# Substitutions in a nanobody against a Vibrio porin

The starting design is a 115-residue nanobody that finds no settled position on its target, a Vibrio porin, so we begin without a dependable interface. Every structure and outcome here is a prediction, untested by experiment.

Target sequence: MKKTLLALIIVSYPLYASENLERLSPSYAGGALQGNYYKSESDSEAGIKLQVGNGKIAGTLDYVNVEDEGEHYGATNLGFKFKTSGLFGGAEINLHSDEHFRHYGNIDPEYGFHFGYDFNPNLYVMWERDKADFDNQNNDYSTVSGDVKQDVVKLGGQMPLSNSVYLTGNIGWLQQQIDIDEHHSSVSDRTERRGIADVGIQYINANGFNVGVDVAYNDETSVNFVIGRYF

Starting nanobody: QVQLVESGGGLVQAGGSLRLSCAASGFKRKIILSAWYRQAPGKEREWVAAIWSDEDSTKYADSVKGRFTISRDNAKNTVYLQMNSLKPEDTAVYYCYVFTRFHYWGQGTQVTVSA

The two are predicted to dock like this:
């Protein structure tokens, strides 16, 4: 009978381990300053993120430098998040630093929101939605507009491997809707759907210093490294 | 560095045929949509035809439906526009368009249909 094995995976943990489990949840609404480096087949990003909060409400500021198809640009993300009694959510806006490359046209701000629930310190469910509109109407030759909408539903969690080392992971489902219009008619409308997953290892010491790595699959494989401090 | 190079334009008699080509290179992202646009002198650029690169689904403007065919050769990363039963009204500069997450335009190729 495998019931005893499942019960052993749901670990009883001390207060210190519980604090770090909260820090690893997307619901975390305390302080953090972190840098990261992300690499995939398609692009790479280097970023820095500041979060300031009181454990219930937090604000976030994130800046990334992106390399994509040989082009480099910056993006600033501003966010707000909250949590109460296991429920959590937030909203974000992403602003690109260079809107007028010869190939990019105007890129409107991206915006999104998320909602979720922490079942316990180890396990959560989360829904994210992001939207980016684009409008290329002033290029002197044609009007091309549209949007990309992305929804992700994921089940994720974290568990201690030791006092300072934690395993993280998510499995999820992604839907992406792409709509491209020309004047007053839809030229193209497509929906893509796929499974996604990630797994990672995080070190967090008593002072809140952290280093981690995760490997993700979303149509392609990516790796993200993080270093920083919780406070 | 992304490039789109059109070719195959020229002068043709009404009722004739031409085949335009658009060779794409340097893309790291999956091409989601390829399309042809055209611009006659003194007019706005207009959409002609489109093809999804991974499903071969196609769509045409009413003015060219039944006469033009868009197609793709994935091995050559090239999009074609077969133009049959050409009319003087089809005279224009034809532009290749590609969408990945970003918008890419070719420099255009002239098609002239004489009466």
């Amino acid at each position: 009978m495998k019931k005893t094995l499942l019960a052993l995976i749901i670990v009883s943990y001390p207060l210190y381990a519980s604090e770090n489990l909260e820090r690893l949840s997307p619901s975390y609404a305390g302080g953090a300053l972190q840098g990261n480096y992300y690499k995939s087949e398609s692009d790479s990003e280097a970023g820095i993120k500041l979060q300031v909060g009181n454990g219930k409400i937090a604000g976030t500021l994130d800046y990334v430098n992106v390399e994509d198809e040989g082009e480099h640009y910056g993006a600033t993300n501003l966010g707000f998040k909250f949590k109460t009694s296991g429920l959590f959510g937030g909203a974000e806006i992403n602003l690109h630093s260079d809107e007028h490359f010869r190939h990019y046209g105007n890129i409107d701000p991206e915006y999104g929101f998320h909602f979720g629930y922490d079942f316990n310190p180890n396990l959560y469910v989360m829904w994210e939605r992001d939207k980016a509109d684009f409008d290329n109407q002033n290029n002197d030759y044609s009007t091309v507009s549209g949007d990309v909408k992305q929804d992700v539903v994921k089940l994720g969690g974290q568990m201690p491997l030791s006092n300072s080392v934690y395993l993280t992971g998510n499995i999820g489902w992604l839907q992406q809707q792409i709509d491209i219009d020309e004047h007053h008619s839809s030229v193209s409308d497509r929906t893509e759907r796929r499974g996604i997953a990630d797994v990672g290892i995080q070190y967090i010491n008593a002072n809140g210093f952290n280093v981690g790595v995760d490997v993700a699959y979303n149509d392609e494989t990516s790796v993200n490294f993080v270093i920083g401090r919780y406070f | 560095q992304v490039q789109l190079v059109e070719s195959g334009g020229g002068l043709v008699q009404a009722g004739g045929s031409l085949r335009l080509s658009c060779a794409a290179s340097g893309f790291k992202r999956k091409i989601i949509l390829s399309a042809w646009y055209r611009q006659a002198p003194g007019k706005e650029r207009e959409w002609v035809a489109a093809i999804w690169s991974d499903e071969d689904s196609t769509k045409y403007a009413d003015s060219v439906k039944g006469r033009f065919t868009i197609s793709r050769d994935n091995a050559k990363n090239t999009v074609y526009l077969q133009m049959n039963s050409l009319k003087p009204e089809d005279t224009a500069v034809y532009y290749c368009y590609v969408f990945t997450r970003f918008h890419y335009w070719g420099q255009g190729t002239q098609v002239t249909v004489s009466a």

Numbering runs sequentially along each chain, without an antibody scheme. Substitutions are always in the binder, and each design is built on and compared with the working design, the best so far.

## p.Leu33Pro and p.Arg101Tyr

Leu33 in CDR1 and Arg101 in CDR3 have no reliable partners. These substitutions leave predicted affinity about unchanged. The nanobody still has no defined pose, and we keep the starting sequence.

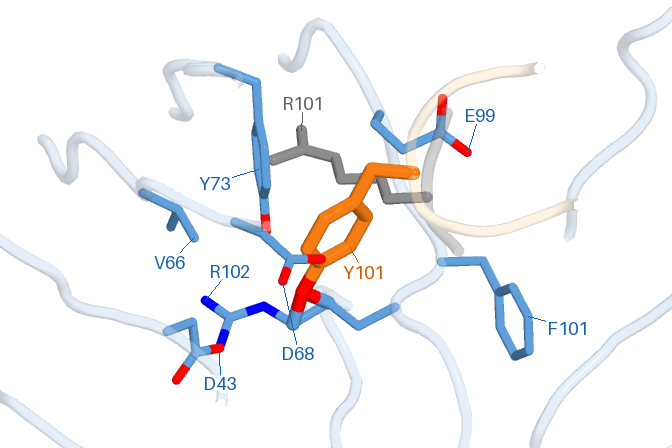
Old (gray) and new (orange) side chains at p.Arg101Tyr, with the old binder overlaid on the new pose and target residues including Asp68 and Tyr73 in blue. In every panel, a dashed line is a polar contact in that particular model; a bond that most other predictions lack is treated as absent in the text.

## p.Arg101Phe and p.Tyr104His

Neither CDR3 residue has an established contact. With both replaced, the binder is expected to bind about equally well. Phe101 lies against target Val148 and His104 hydrogen-bonds to target Glu69, but these contacts bring no net advantage, and the pair is dropped.

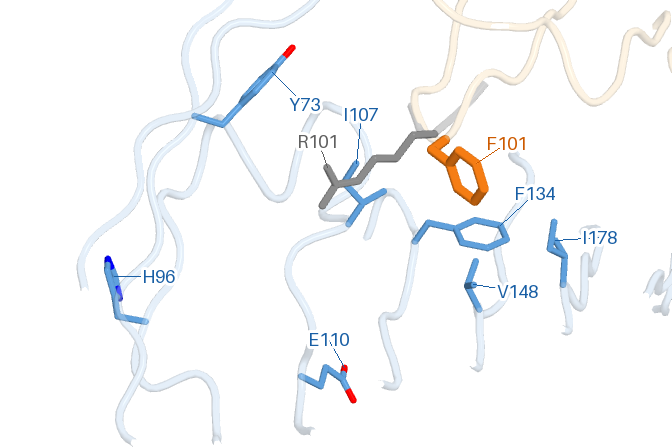
The p.Arg101Phe site with target residues including Phe134, Val148 and Ile178.

## p.Ser57Ala, p.Arg101Asp and p.Phe102Leu

Ser57 in CDR2 and Arg101 and Phe102 in CDR3 likewise lack known partners. This variant's predicted grip is looser than before. Its placement remains uncertain, so contacts cannot explain the loss, and we discard it.

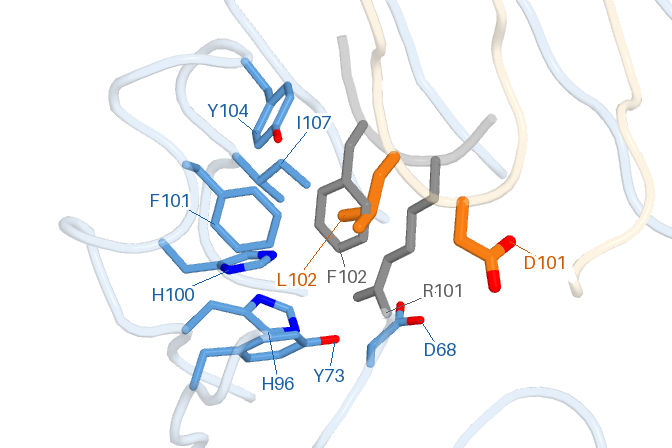
The p.Arg101Asp and p.Phe102Leu sites with target residues including Asp68, Tyr73 and Tyr104.

## p.Lys30Ile and p.Ile32Lys

Here a charged and a hydrophobic CDR1 residue, neither with a defined contact, trade places. Predicted binding is essentially preserved. No stable pose emerges, and the starting sequence stays.

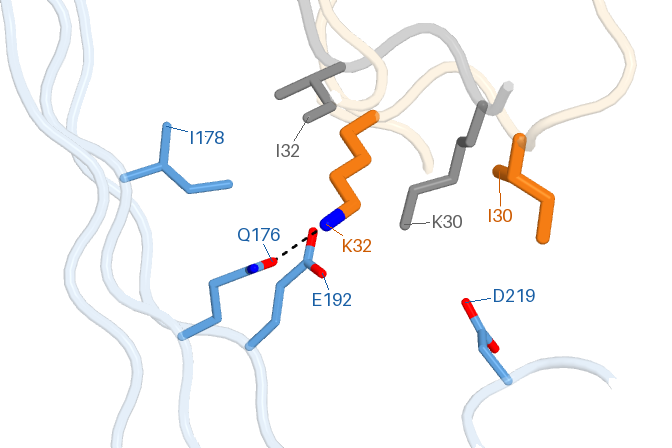
The p.Lys30Ile and p.Ile32Lys sites with target Gln176, Ile178, Glu192 and Asp219.

## p.His103Leu

His103 in CDR3 has no dependable contact either. Leucine here is a predicted improvement for binding. The nanobody now takes a defined position, with Leu103 against Val144 in a target loop. A nonpolar side chain probably suits that valine better than the polar imidazole does. This becomes the working design.

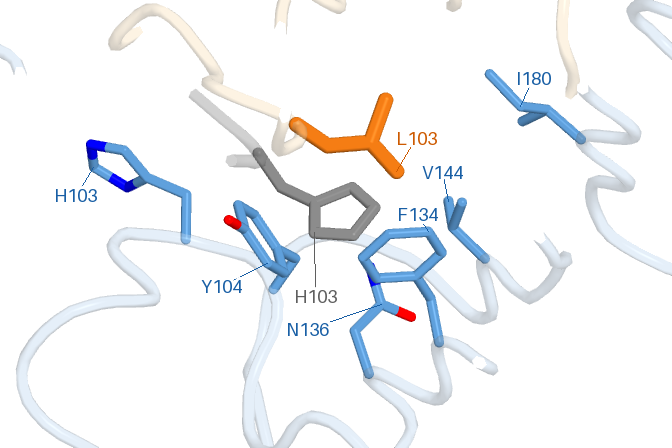
The p.His103Leu site with target residues including Phe134, Val144 and Ile180.

## p.Glu55Gly and p.Arg101Asn

Glu55 in CDR2 makes no persistent contact, while Arg101 only grazes target Asp43, Asp68 and Tyr73. The variant's modelled association is on par with the working design's. Asn101 hydrogen-bonds to target Asp68 and Gly55 stays uninvolved. The added bond yields no overall gain, and the pair is set aside.

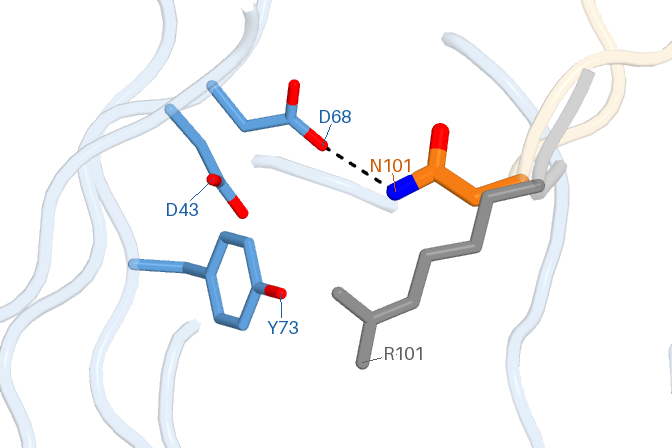
The p.Arg101Asn site with target Asp43, Asp68 and Tyr73.

## p.Leu33Arg, p.Ser34Gly and p.Arg101Asn

In CDR1, Leu33 rests on target Ile180 and Ser34 has no lasting partner; Arg101 again skims the surface around target Asp68. Together, these substitutions raise predicted affinity greatly.

Arg33 keeps the Ile180 contact while adding a salt bridge to target Glu182 and a hydrogen bond to target Ser188. Gly34 makes no steady contact, and Asn101 bonds to Asp68. Binder Trp47 and Tyr97 also gain hydrogen bonds to Glu182, although Trp47 leaves target Val187, and binder Ser53 replaces Ser57 in bonding to target Arg190.

Arginine looks well matched, offering a hydrocarbon stem to the isoleucine and a positive tip to the glutamate. Since p.Arg101Asn brought no gain alongside p.Glu55Gly, I suspect the CDR1 changes, but neither is isolated. All three enter the working design.

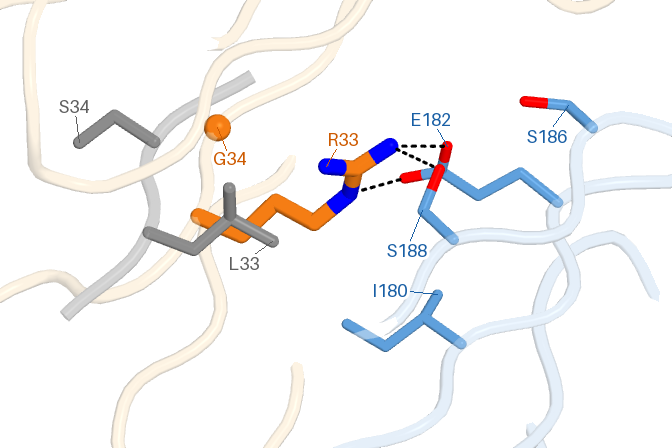
The p.Leu33Arg and p.Ser34Gly sites with target Ile180, Glu182, Ser186 and Ser188.

## p.Tyr97Arg

Tyr97, at the base of CDR3, lies against target Val144 and Glu182 and hydrogen-bonds to the latter. With arginine here, the binder is predicted to bind far worse.

Arg97 keeps Val144 but forms no salt bridge with Glu182, which gains a bond from binder Tyr37. Binder Trp52, Ser53 and Phe102 lose contacts with target Ile180, Arg190 and Tyr104, respectively. The ring probably positions its hydroxyl in a way that a flexible, charged chain cannot imitate. We keep tyrosine.

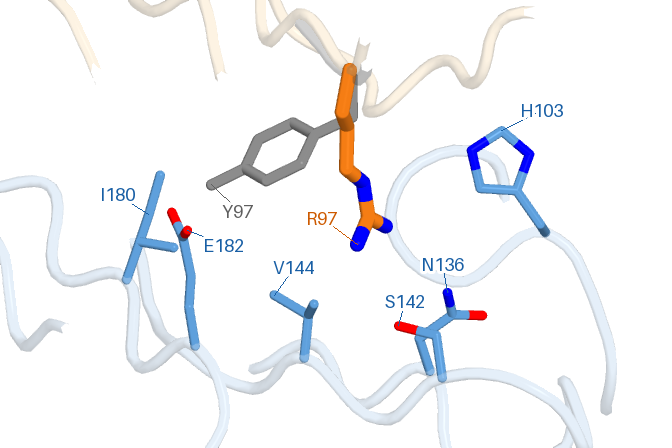
The p.Tyr97Arg site with target residues including Val144, Ile180 and Glu182.

## p.Gly26Val, p.Ile32Phe and p.Asp54Tyr

In CDR1, Gly26 brushes target Glu69 and Ile32 sits against target Ile178; in CDR2, Asp54 forms a salt bridge with target Arg190. The modelled grip of this variant is looser.

Val26 remains marginal, Phe32 moves onto Arg190, and Tyr54 hardly reaches that arginine. Binder Trp52 gains a bond to target Ser188, but Ser53 and Phe102 lose contacts. Giving up the charge pair and the isoleucine packing plausibly costs binding, though the effects cannot be separated. None is retained.

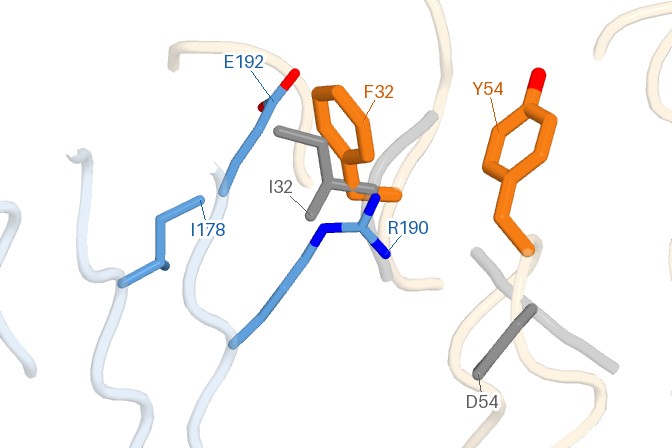
The p.Ile32Phe and p.Asp54Tyr sites with target Ile178, Arg190 and Glu192.

## p.Arg33Tyr and p.Asn101Arg

Arg33 engages target Ile180, Glu182 and Ser188, and Asn101 bonds to target Asp68. Under these substitutions, predicted binding is impaired.

Tyr33 still covers Ile180 and hydrogen-bonds to Glu182, but the salt bridge and Ser188 bond disappear, as does binder Tyr97's hold on Glu182. Arg101 makes only glancing contacts. A neutral hydroxyl is probably a poorer partner for Glu182, although position 101 may contribute. The working design stands.

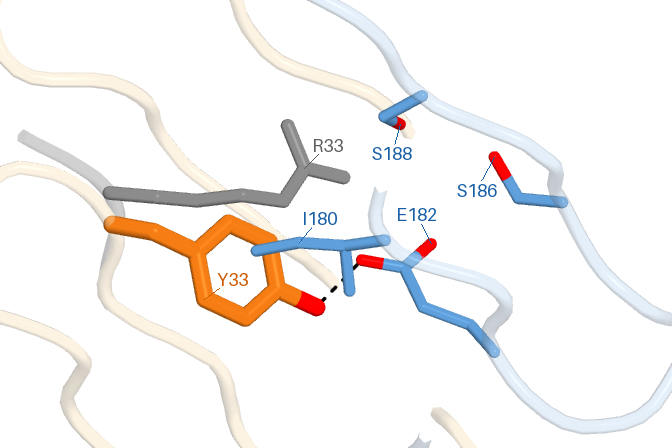
The p.Arg33Tyr site with target Ile180, Glu182, Ser186 and Ser188.

## p.Gly26Asp and p.Thr58Gly

Gly26 is at the fringe of target Glu69, and Thr58 in CDR2 has no regular partner. The pair is a predicted improvement for binding.

Asp26 remains peripheral and Gly58 makes no steady contact. Elsewhere, binder Gln1 settles against target Glu71 and binder Tyr37 bonds to the Glu182 backbone, while Ser53 releases target Arg190. The benefit may be indirect, since the substituted residues' own contacts do not explain it. Both are carried forward.

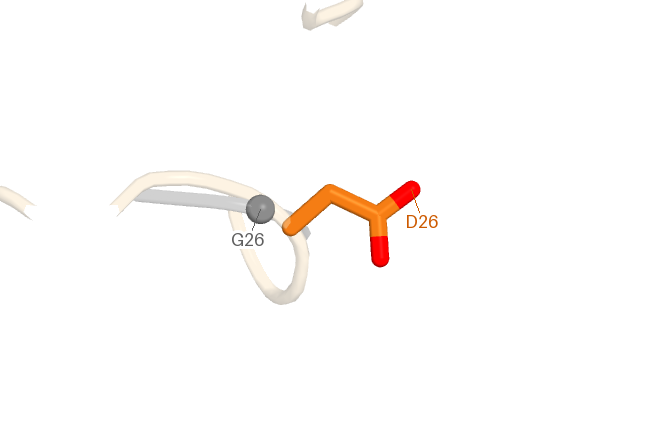
The p.Gly26Asp site, with no target residue near enough to draw.

## p.Phe99Leu

Phe99 in CDR3 nestles among target Phe134, Val148, Ile178 and Ile180. With leucine, computed association is about level with the working design's.

Leu99 only skims the isoleucines, and binder Tyr37 and Trp105 lose their packing against target Val144. The contacts do not explain this tolerance; perhaps staying hydrophobic is enough. Phe99 remains.

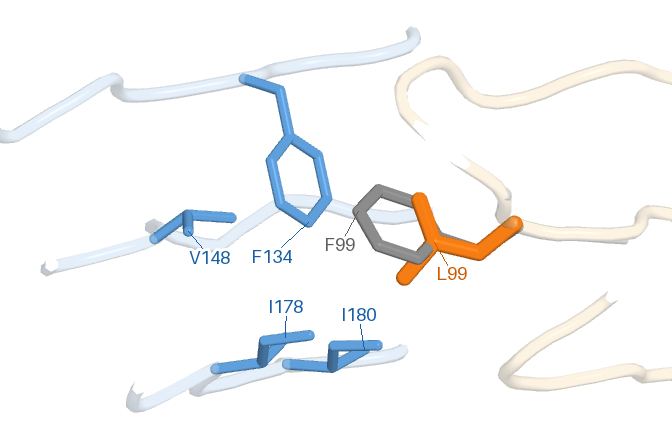
The p.Phe99Leu site with target Phe134, Val148, Ile178 and Ile180.

## p.Arg29Tyr

Arg29 in CDR1 forms salt bridges with target Asp43 and Asp68, lies against Ser42 and Glu69, and makes a backbone hydrogen bond with Glu69. Tyrosine lowers predicted affinity sharply.

Tyr29 holds only Asp68, through packing and a hydrogen bond. Binder Phe27, Trp52 and Phe102 also lose contacts, despite a new one between binder Arg45 and target Tyr141. This acidic cluster apparently needs a positive partner, so arginine stays.

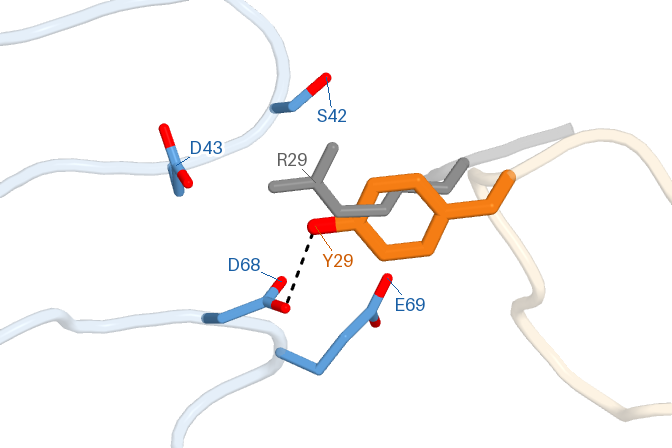
The p.Arg29Tyr site with target Ser42, Asp43, Asp68 and Glu69.

## p.Ala35Pro

Ala35, at the end of CDR1, makes slight contact with target Glu182. With proline, the binder is expected to bind much worse.

Pro35 presses against Glu182, and binder Trp105 loses target Val144, changes that seem too small for the penalty. Proline lacks a backbone NH and may distort the strand supporting this surface. We keep alanine.

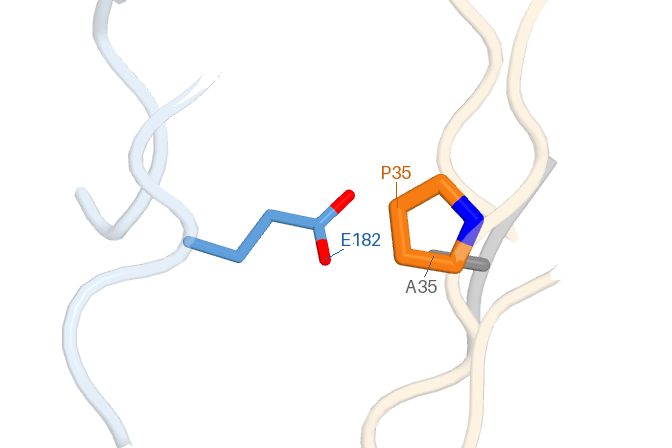
The p.Ala35Pro site with target Glu182.

## The resulting design and what the porin favors

The best design combines p.Gly26Asp, p.Leu33Arg, p.Ser34Gly, p.Thr58Gly, p.Arg101Asn and p.His103Leu. It has a confidently modelled interface and far better predicted binding than the start.

Final nanobody: QVQLVESGGGLVQAGGSLRLSCAASDFKRKIIRGAWYRQAPGKEREWVAAIWSDEDSGKYADSVKGRFTISRDNAKNTVYLQMNSLKPEDTAVYYCYVFTNFLYWGQGTQVTVSA

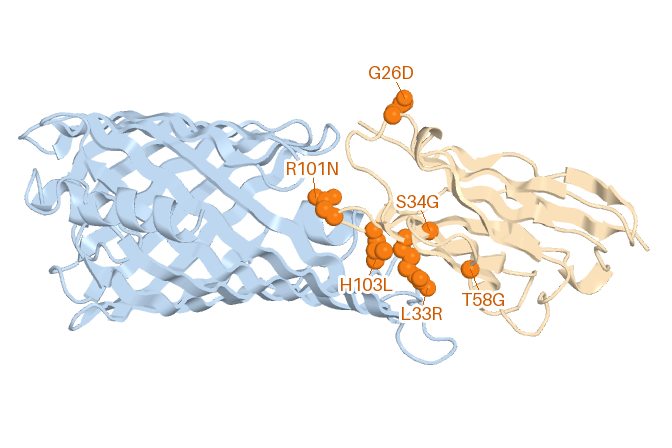
The whole complex, with the target pale blue, the binder pale orange and side chains differing from the start as orange spheres.

The predictions favor positive charge at two acidic sites: binder Arg29 against target Asp43 and Asp68, and binder Arg33 against target Glu182. That glutamate also takes hydrogen bonds from binder Trp47 and Tyr97. Conversely, binder Asp54 supplies a negative partner for target Arg190, though its contribution is not isolated.

The hydrophobic surface formed by target Phe134, Val144, Val148, Ile178 and Ile180 suits nonpolar side chains. Binder Leu103 has the clearest support, with Ile32, Trp52 and Phe99 covering more of the patch; position 99 also tolerates leucine.

The models argue against replacing the charged contacts with tyrosine, putting arginine at binder position 97 merely because a glutamate is near, or introducing proline at 35. They favor matched charges around hydrophobic packing, on a backbone that keeps both in place.